# Sequence changes in a minibinder against a Sphingobacteriaceae beta-N-acetylhexosaminidase

The target was beta-N-acetylhexosaminidase from Sphingobacteriaceae, in a sequence that may be one domain of the protein.

Target sequence: MGSSNKVEFTVLPRVLALSEIAWTQPEKKNWKNFSEQRAANQLAKLDQTNTFYRVPEVYGITDTTVYASEYTIRGLKPSVEGAKIYYTLDNYDPSELDLEYTGPVKITVPNSKERVFKAVVVTPSGKRSNYIRVNIINTKK

Starting minibinder sequence: SSPLLNKIEKIIKMALSIASKQGDKEMMKIANFLLYIAKKTKSEEILFRIKRTAKIILERLRRMAQ

Modelled complex:
């Protein structure tokens, strides 16, 4: 780390602190969250330059199907610092014209119906990620 | 559903602005009617359908304005 004496003196304590965090208890270590936060900060800087880049999908969730009469979406984080998450509940592709994710979203599904949660990240420059999808299916008649 | 109604109002306002510039009086009538129903209904299902329709209208108007 650091190829000059100044960089070694000014940066080394921070690098050691980050290394110590990485070597803490394995079950408490969060390599994914640490890497995701660094990437989100770097992409935010790139976004300010209005340069083309692929916006990573929403973090904290993966494509899945849930069989339930209700389900709560929670823990979503944007892949770019300062970006917002927008979602739909009607299987249409989301954009900034849809609802903003600001906290847990409880979805109630009528008997014999389905709700489709889709979400995207939209950056301050207006770039948009691919969506993630959660299907919630209530098979109760 | 204050957030959903607020989003509908914003979308319809943008659609009305574009439709007015295009002189599309029929689209202005449709957009105003959707807003009127959105403010009167207590049905969340109807609100979601209105939002979907308003979004489609706005996207089409934006393409026509290009």
């Amino acid at each position: 780390m650091g190829s000059s004496n100044k960089v070694e003196f000014t940066v080394l304590p921070r690098v050691l602190a980050l290394s110590e965090i990485a070597w803490t208890q394995p079950e408490k270590k969060n390599w994914k969250n640490f890497s995701e936060q660094r990437a989100a900060n770097q992409l935010a800087k790139l976004d300010q330059t209005n340069t083309f880049y692929r916006v990573p999908e929403v973090y904290g969730i993966t494509d899945t199907t849930v069989y339930a009469s209700e389900y709560t979406i929670r823990g979503l984080k944007p892949s770019v610092e300062g970006a917002k998450i927008y979602y739909t509940l009607d299987n249409y592709d989301p954009s900034e014209l849809d609802l903003e994710y600001t906290g847990p979203v409880k979805i109630t599904v009528p008997n014999s119906k389905e709700r489709v949660f889709k979400a995207v990240v939209v950056t301050p420059s207006g770039k948009r990620s691919n969506y993630i999808r959660v299907n919630i299916i209530n098979t109760k008649k | 559903s204050s957030p959903l109604l607020n989003k509908i109002e914003k979308i319809i306002k943008m659609a009305l602005s574009i439709a007015s510039k295009q002189g599309d009086k029929e689209m202005m009538k449709i957009a105003n009617f959707l807003l009127y129903i959105a403010k009167k209904t207590k049905s969340e299902e109807i609100l979601f359908r209105i939002k979907r329709t308003a979004k489609i209208i706005l996207e089409r108007l934006r393409r026509m304005a290009q």

All structures and binding outcomes below are computed rather than measured, and experiments might show something different.

## Helices 1 and 3 at the target's L97

Step 1 combined L4F/L58K. Benchmarked against the parent, here the starting design, the variant was predicted to rank lower for binding, so the parent stayed as it was. L4 sits near the start of helix 1 and made only marginal contact with the target's L99. L58, on helix 3, packed against the target's L97. The model gave no trustworthy placement for the variant, so its new contacts cannot be read. A plausible reason is that K58 put a charged side chain where a nonpolar one had covered a leucine, although L4F changed at the same time and the two effects cannot be separated.

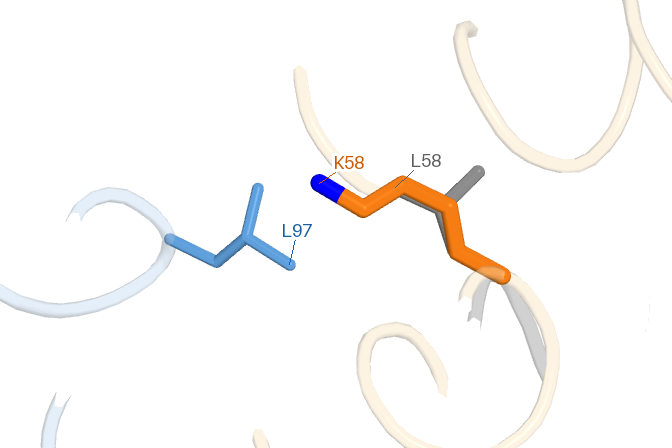
L58K in the variant laid onto the earlier design's pose, with the old side chain gray, the new one orange and the target's L97 blue. Dashes in these pictures mark polar contacts in a single prediction; a bond that most other predictions lack is treated as absent in the text.

Step 2 combined K7Y/M14W, both on helix 1. This variant probably bound the target worse than the parent, and neither mutation was kept. In the parent, the side chain of K7 hydrogen-bonded to the backbone of the target's E96 and D98 and packed against L97 and D98, while M14 only grazed L97. The variant's modelled position was too uncertain to show what replaced these contacts. Tyrosine has no positive charge to offer the acidic D98, which may have counted against K7Y. The part played by the larger M14W remains unknown.

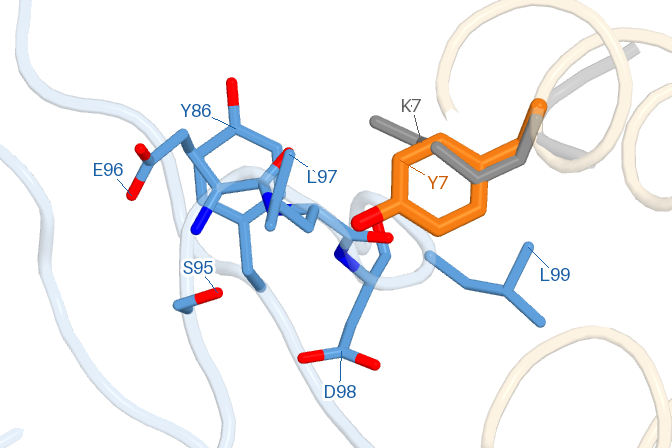
K7Y in the variant laid onto the earlier design's pose, with the target's Y86, S95, E96, L97, D98 and L99.

Step 3 combined L4K/I11F/K55R. Outcome: a predicted destabilization of the complex with the target, and the parent was retained. I11, on helix 1, packed against the target's L97. K55, on helix 3, hydrogen-bonded through its side chain to the backbone of D93, packed against L97 and D98, and formed a salt bridge with D98. No reliable pose emerged for the variant. K55R kept the positive charge, so loss of charge at that position cannot be the explanation. The bulkier ring of F11 may have fitted poorly against L97, or K4 may have suited the nonpolar L99 badly, but the combination does not say which.

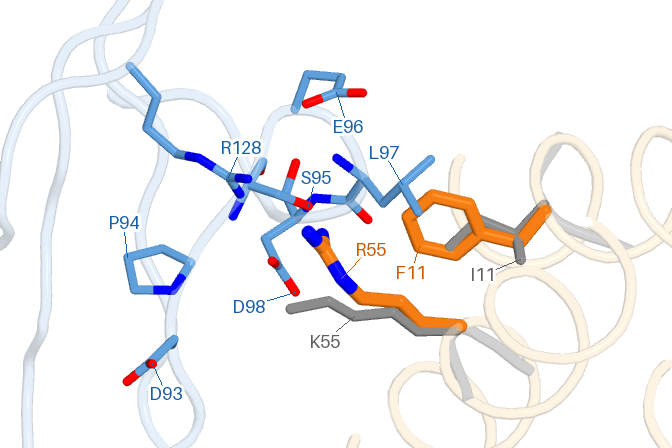
K55R and I11F in the variant laid onto the earlier design's pose, with the target's D93, P94, S95, E96, L97, D98 and R128.

Step 4 was I11L alone. Benchmarked against the parent, the variant was predicted to rank higher for binding, and it became the new parent. L11 packed against the target's L97 just as I11 had. The visible difference lay elsewhere, on helix 3, where the binder's E44 and E45 both gained salt bridges with the target's R115. Opposite charges pair favorably, so these new bridges may account for the gain, although how a change at position 11 led to them is not evident from the contacts.

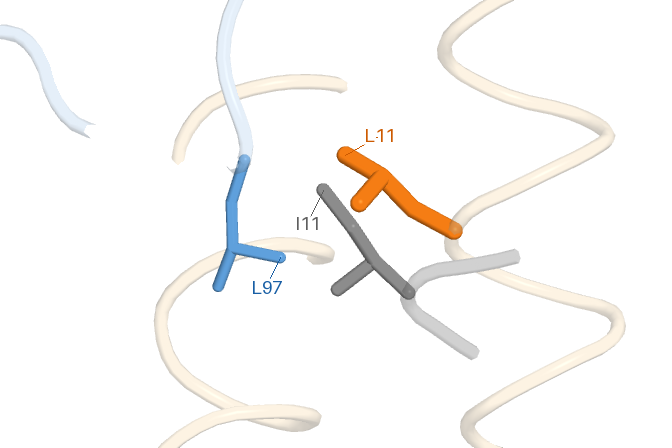
I11L, with the target's L97.

## Helix 3 from the target's L89 to its basic patch

Step 5 combined F48I/L58Y, both on helix 3. This variant probably bound the target far better than the parent, and both mutations were carried forward. F48 had packed against the target's L89, and I48 packed against both L89 and D90. At position 58, tyrosine kept the packing against L97 that leucine had provided. The salt bridge between the binder's E44 and the target's R115 disappeared, yet the predicted ranking still rose sharply. Tyrosine can cover a leucine with its aromatic ring while keeping a polar group, which may have helped, but the pair was never split, so neither mutation can be given the credit.

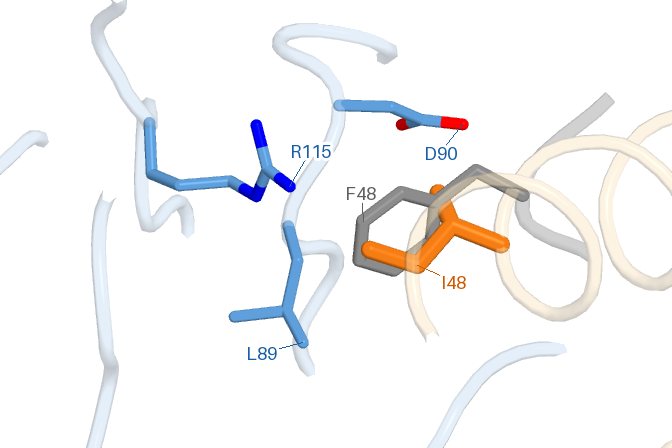
F48I, with the target's L89, D90 and R115.

Step 6 combined A15S/K25Y/E45D. Outcome: complex stability predicted to be about unchanged, and the parent was kept. A15, on helix 1, and K25, on helix 2, had no lasting contact with the target before or after mutation. E45, on helix 3, had a salt bridge with the target's R115, and D45 formed salt bridges with both K113 and R115. Meanwhile the binder's R52 lost a hydrogen bond to the target's Y92. The added charge pairing and the lost hydrogen bond may have roughly offset each other.

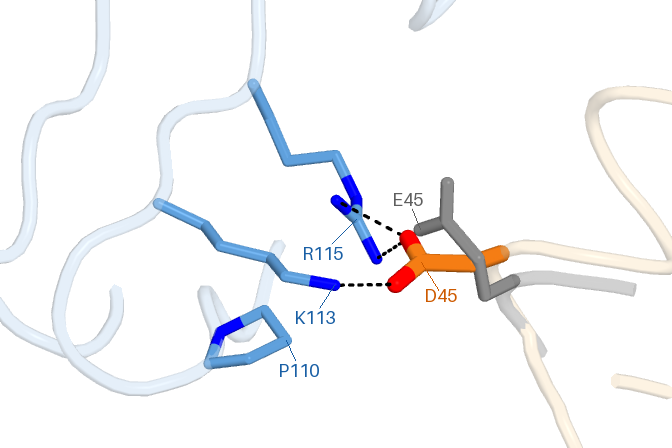
E45D, with the target's P110, K113 and R115.

## The N-terminus and the far end of helix 3

Step 7 was S2L, in the loop before helix 1. Benchmarked against the parent, the variant was predicted to rank far lower for binding, and the parent did not change. S2 had no lasting contact with the target, and the variant's pose could not be trusted. Serine is small and polar, leucine larger and nonpolar, but the contacts offer no explanation for so large a drop.

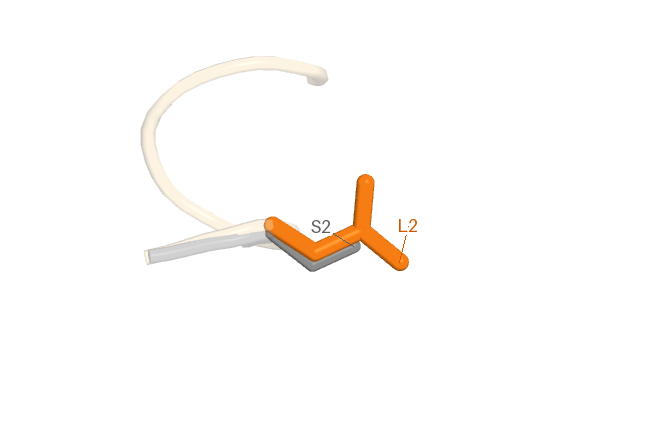
S2L in the variant laid onto the earlier design's pose, with no target residue close enough to be drawn.

Step 8 was R62M, near the end of helix 3. This variant probably bound the target about as well as the parent, which was retained. R62 had made only marginal contact with the target's E96 and L97, and M62 made no lasting contact at all. With so little interaction to lose, a near-neutral prediction is unsurprising.

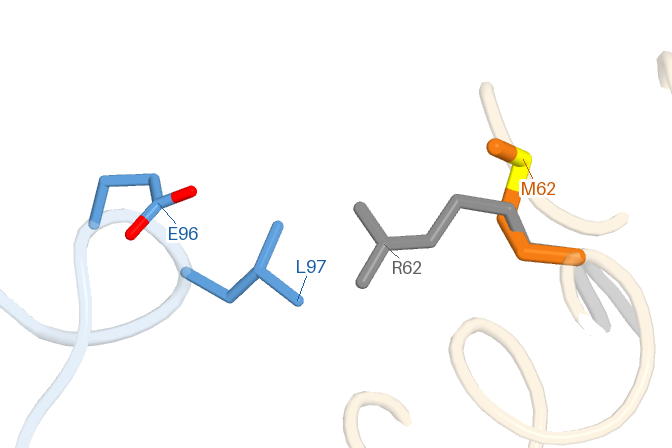
R62M, with the target's E96 and L97.

## The basic patch at K113 and R115

Step 9 combined K10E/E45D/T53N. Outcome: a predicted stabilization of the complex with the target, and all three mutations entered the new parent. Position 10, on helix 1, and position 53, on helix 3, had no lasting contact with the target before or after. D45 formed salt bridges with both K113 and R115, where E45 had paired with R115 only. Elsewhere on helix 3, the binder's E44 gained a salt bridge with R115, and R52 gained one with the target's D90. This fuller set of opposite-charge pairs may explain the improvement. E45D had ranked about level in step 6 with different partners, however, so it cannot be credited alone.

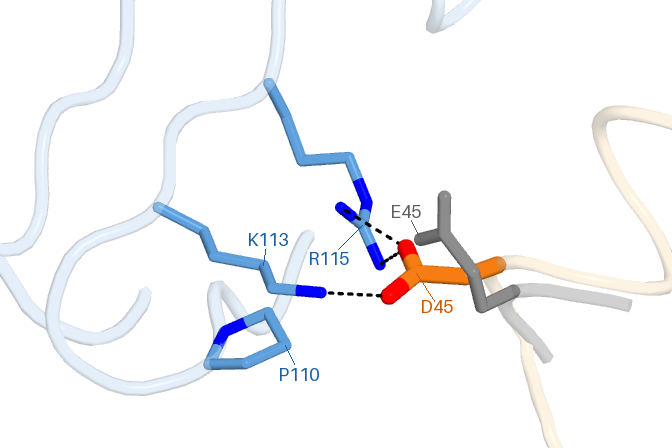
E45D, with the target's P110, K113 and R115.

Step 10 was D24N, in the loop between helices 1 and 2. Benchmarked against the parent, the variant was predicted to rank about equally for binding, and it was not carried forward. Neither D24 nor N24 had lasting contact with the target. The salt bridge between the binder's R52 and the target's D90 was lost, apparently without much cost, which suggests that this one pairing was not decisive by itself.

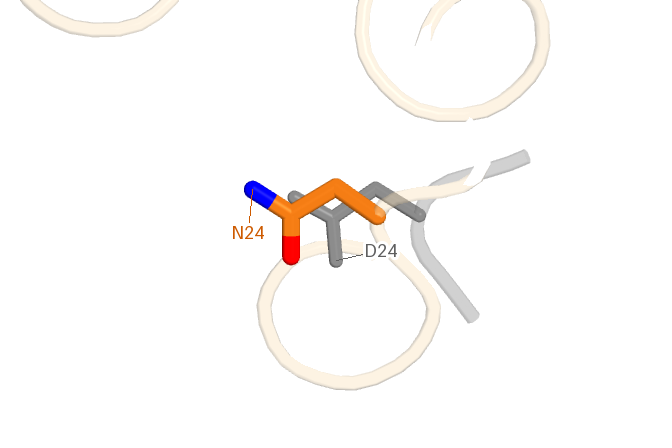
D24N, with no target residue close enough to be drawn.

## Helix 3 at the target's D90, and its neighbors

Step 11 combined K7R/D45L/R52N. This variant probably bound the target far worse than the parent, which stood. R7 preserved the contacts of K7, packing against the target's L97, D98 and L99, with side-chain hydrogen bonds to the backbone of E96, L97 and D98. L45, by contrast, lost both salt bridges, with K113 and R115. N52 still packed against Y92 but had only a hydrogen bond to D90 in place of a salt bridge. The binder's I48 also lost its packing against L89 and R115, and K55 its hydrogen bond to S95. Replacing charged side chains with neutral ones at positions 45 and 52 is the likeliest cause, though their shares are unresolved.

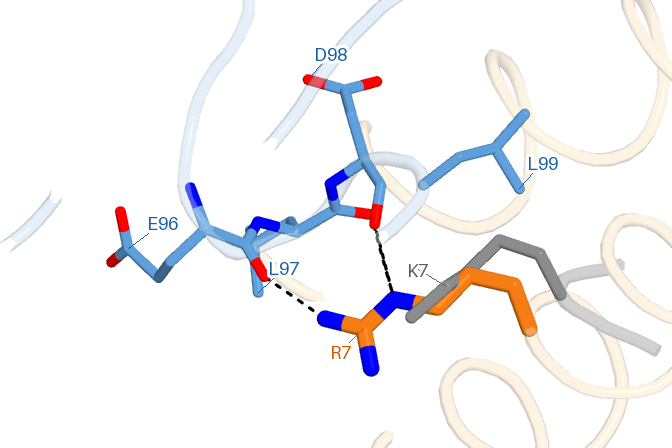
K7R, with the target's E96, L97, D98 and L99.

Step 12 combined K40R/R60S. Outcome: a strong predicted destabilization of the complex with the target, and the parent remained. Position 40, on helix 2, and position 60, on helix 3, had no lasting contact with the target before or after. K40R preserved the positive charge, while R60S removed one, but the interface contacts do not explain the result.

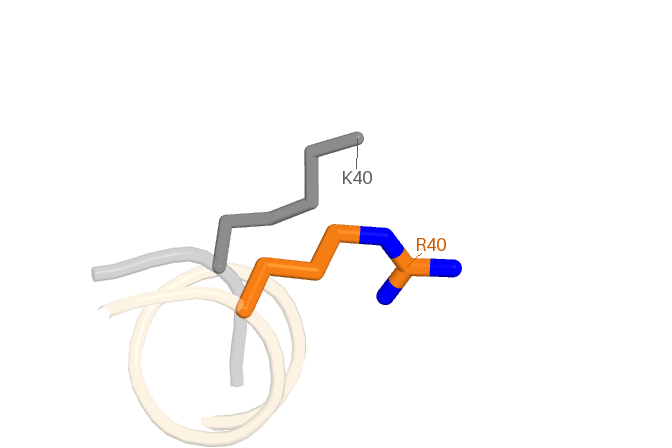
K40R, with no target residue close enough to be drawn.

Step 13 combined L11A/R52Y/R62M. Benchmarked against the parent, the variant was predicted to rank far lower for binding, and nothing was carried forward. L11 had packed against the target's L97. R52 had a salt bridge with D90 and packed against Y92, while R62 barely reached L97. The variant had no dependable pose. Alanine offers less nonpolar surface to L97, and tyrosine cannot pair its charge with D90, so either could have contributed. R62M seems a less likely cause, having ranked about level alone in an earlier parent.

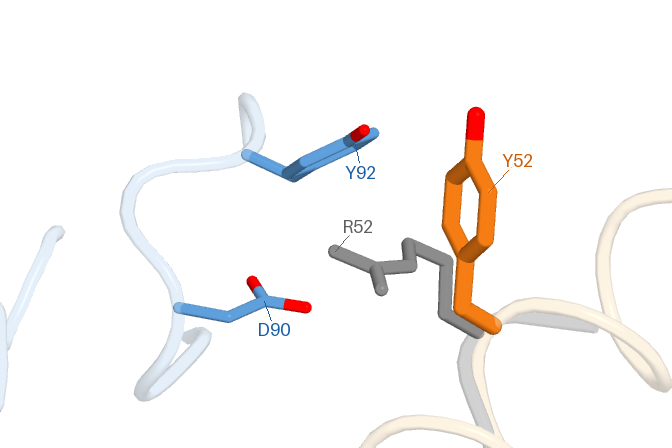
R52Y in the variant laid onto the earlier design's pose, with the target's D90 and Y92.

## Helix 3 beyond the direct contacts

Step 14 was R60S alone. This variant probably bound the target far worse than the parent, which was kept. Position 60 had no lasting contact with the target in either design. The one recorded loss was the hydrogen bond between the binder's K55 and the target's S95, which seems too small to explain the whole drop. The result does show that R60S alone was enough for a large predicted penalty, so K40R need not have caused the one in step 12.

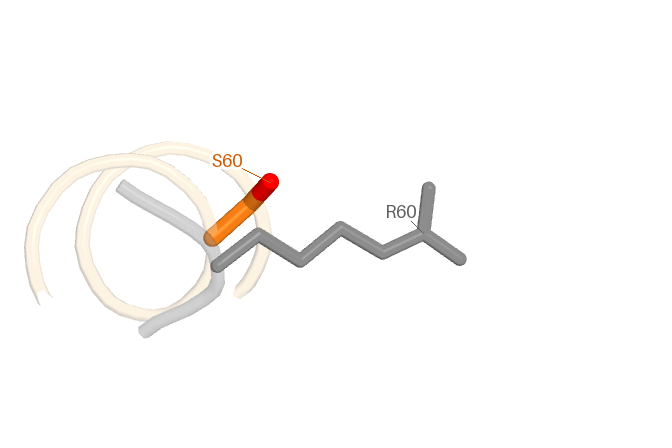
R60S, with no target residue close enough to be drawn.

Step 15 combined R60S/R62M. Outcome: again a strong predicted destabilization of the complex with the target, with no change of parent. S60 had no lasting contact, and M62 gave up the slight contact that R62 had made with the target's L97. The result matches that of R60S alone, so R62M evidently did not rescue it. The contacts still do not show why position 60 matters.

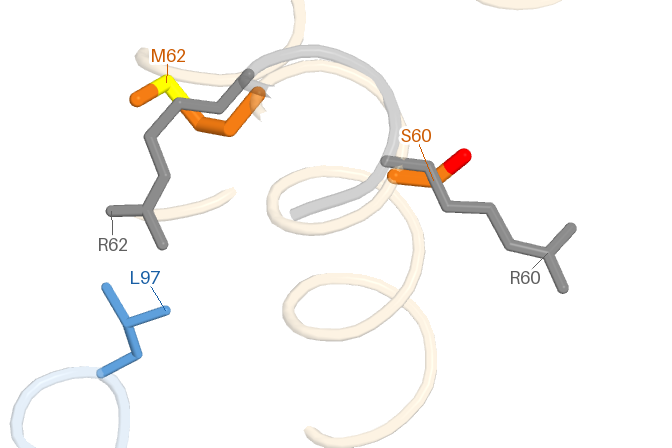
R62M and R60S, with the target's L97.

## Charges facing the target's D98 and R115

Step 16 combined K51Q/K55N, both on helix 3. Benchmarked against the parent, the variant was predicted to rank far lower for binding, and the parent was retained. K51 had a salt bridge with the target's D98, and Q51 had only a hydrogen bond to it. K55 had paired with D98, packed against L97 and D98, and hydrogen-bonded to S95. N55 packed against L97 alone, with hydrogen bonds to D98 and, through its side chain, to the backbone of L97. The binder's R52 gained a salt bridge with D98, but E44 lost its bridge with R115 and D45 its bridge with K113. Neutral side chains probably answered the acidic D98 less well than the lysines had.

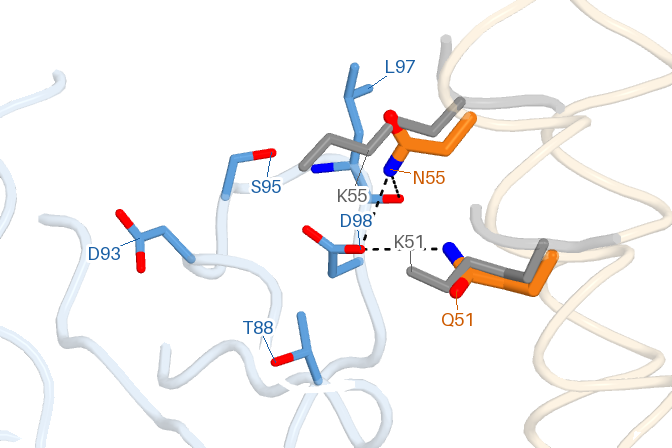
K55N and K51Q, with the target's T88, D93, S95, L97 and D98.

Step 17 combined P3V/E44K/D45N. This variant probably bound the target far worse than the parent, and none of its mutations was kept. P3, at the start of helix 1, had only brushed the target's L99. E44 had a salt bridge with R115, and D45 had salt bridges with K113 and R115. The variant's pose was too uncertain to interpret. K44 would bring a positive charge toward a basic patch, and N45 would remove a negative one, so poorer charge pairing is a reasonable inference, with P3V's share unknown.

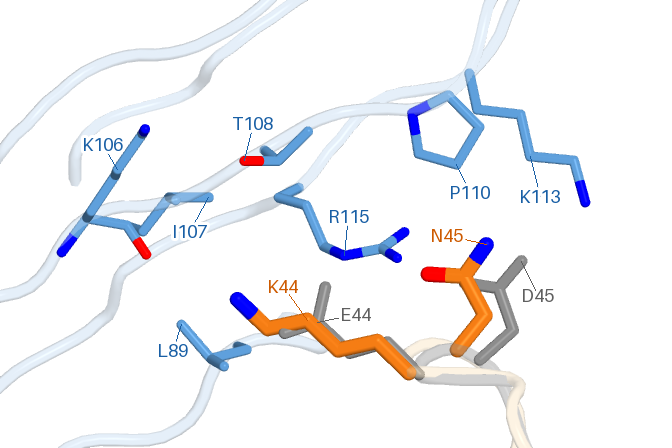
D45N and E44K in the variant laid onto the earlier design's pose, with the target's L89, K106, I107, T108, P110, K113 and R115.

## The final design

The best design overall was the parent established in step 9. It carried K10E/I11L/E45D/F48I/T53N/L58Y relative to the start, and was predicted to bind far better, with a confidently modelled interface.

Final minibinder sequence: SSPLLNKIEELIKMALSIASKQGDKEMMKIANFLLYIAKKTKSEDILIRIKRNAKIIYERLRRMAQ

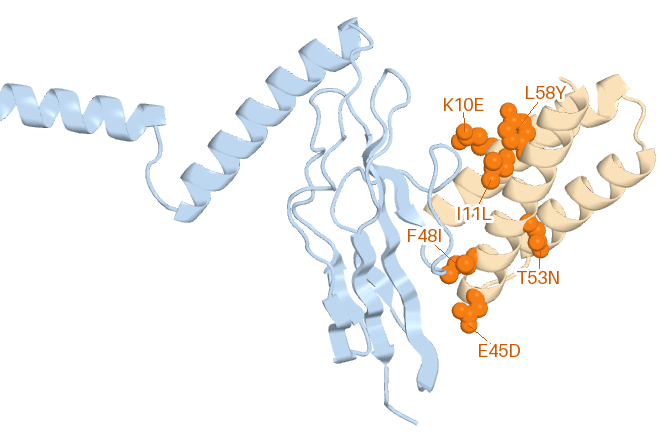
The whole final complex, with the target pale blue, the binder pale orange and the side chains that differ from the start shown as orange spheres.

## What this target wants from a binder

The predictions favored a nonpolar center flanked by matched charges. At the center was the target's L97, covered in the final design by the binder's K7, L11, K55, Y58 and E59. Leucine at position 11 was supported by a single mutation, while phenylalanine and alanine appeared only in losing combinations. Tyrosine at position 58 and isoleucine at position 48 arrived together in a large predicted gain, so they are best treated as a pair. L4 packed against L99 in the final design, and its replacements, phenylalanine and lysine, were tested only in losing combinations.

The target's acidic D90 and D98 favored positive side chains on helix 3: R52 toward D90, and K51 and K55 toward D98. Neutral replacements at all these positions appeared only in variants with large predicted losses, although the loss of the R52 bridge in step 10 was tolerated. At position 7, lysine served well. Arginine preserved its contacts, but its own effect was never isolated.

The basic K113 and R115 favored acidic side chains at positions 44 and 45. Aspartate at 45 reached both residues, whereas leucine, asparagine and, at 44, lysine all came in combinations predicted to be far worse.

Contacts were not the whole story. The predictions favored keeping S2 and R60, since S2L and R60S each brought a large predicted loss alone despite lacking lasting target contact. Position 62 appeared more tolerant. The main things to avoid, then, are neutral or like-charged side chains opposite the target's charged residues, and the assumption that a position without contacts is free to change.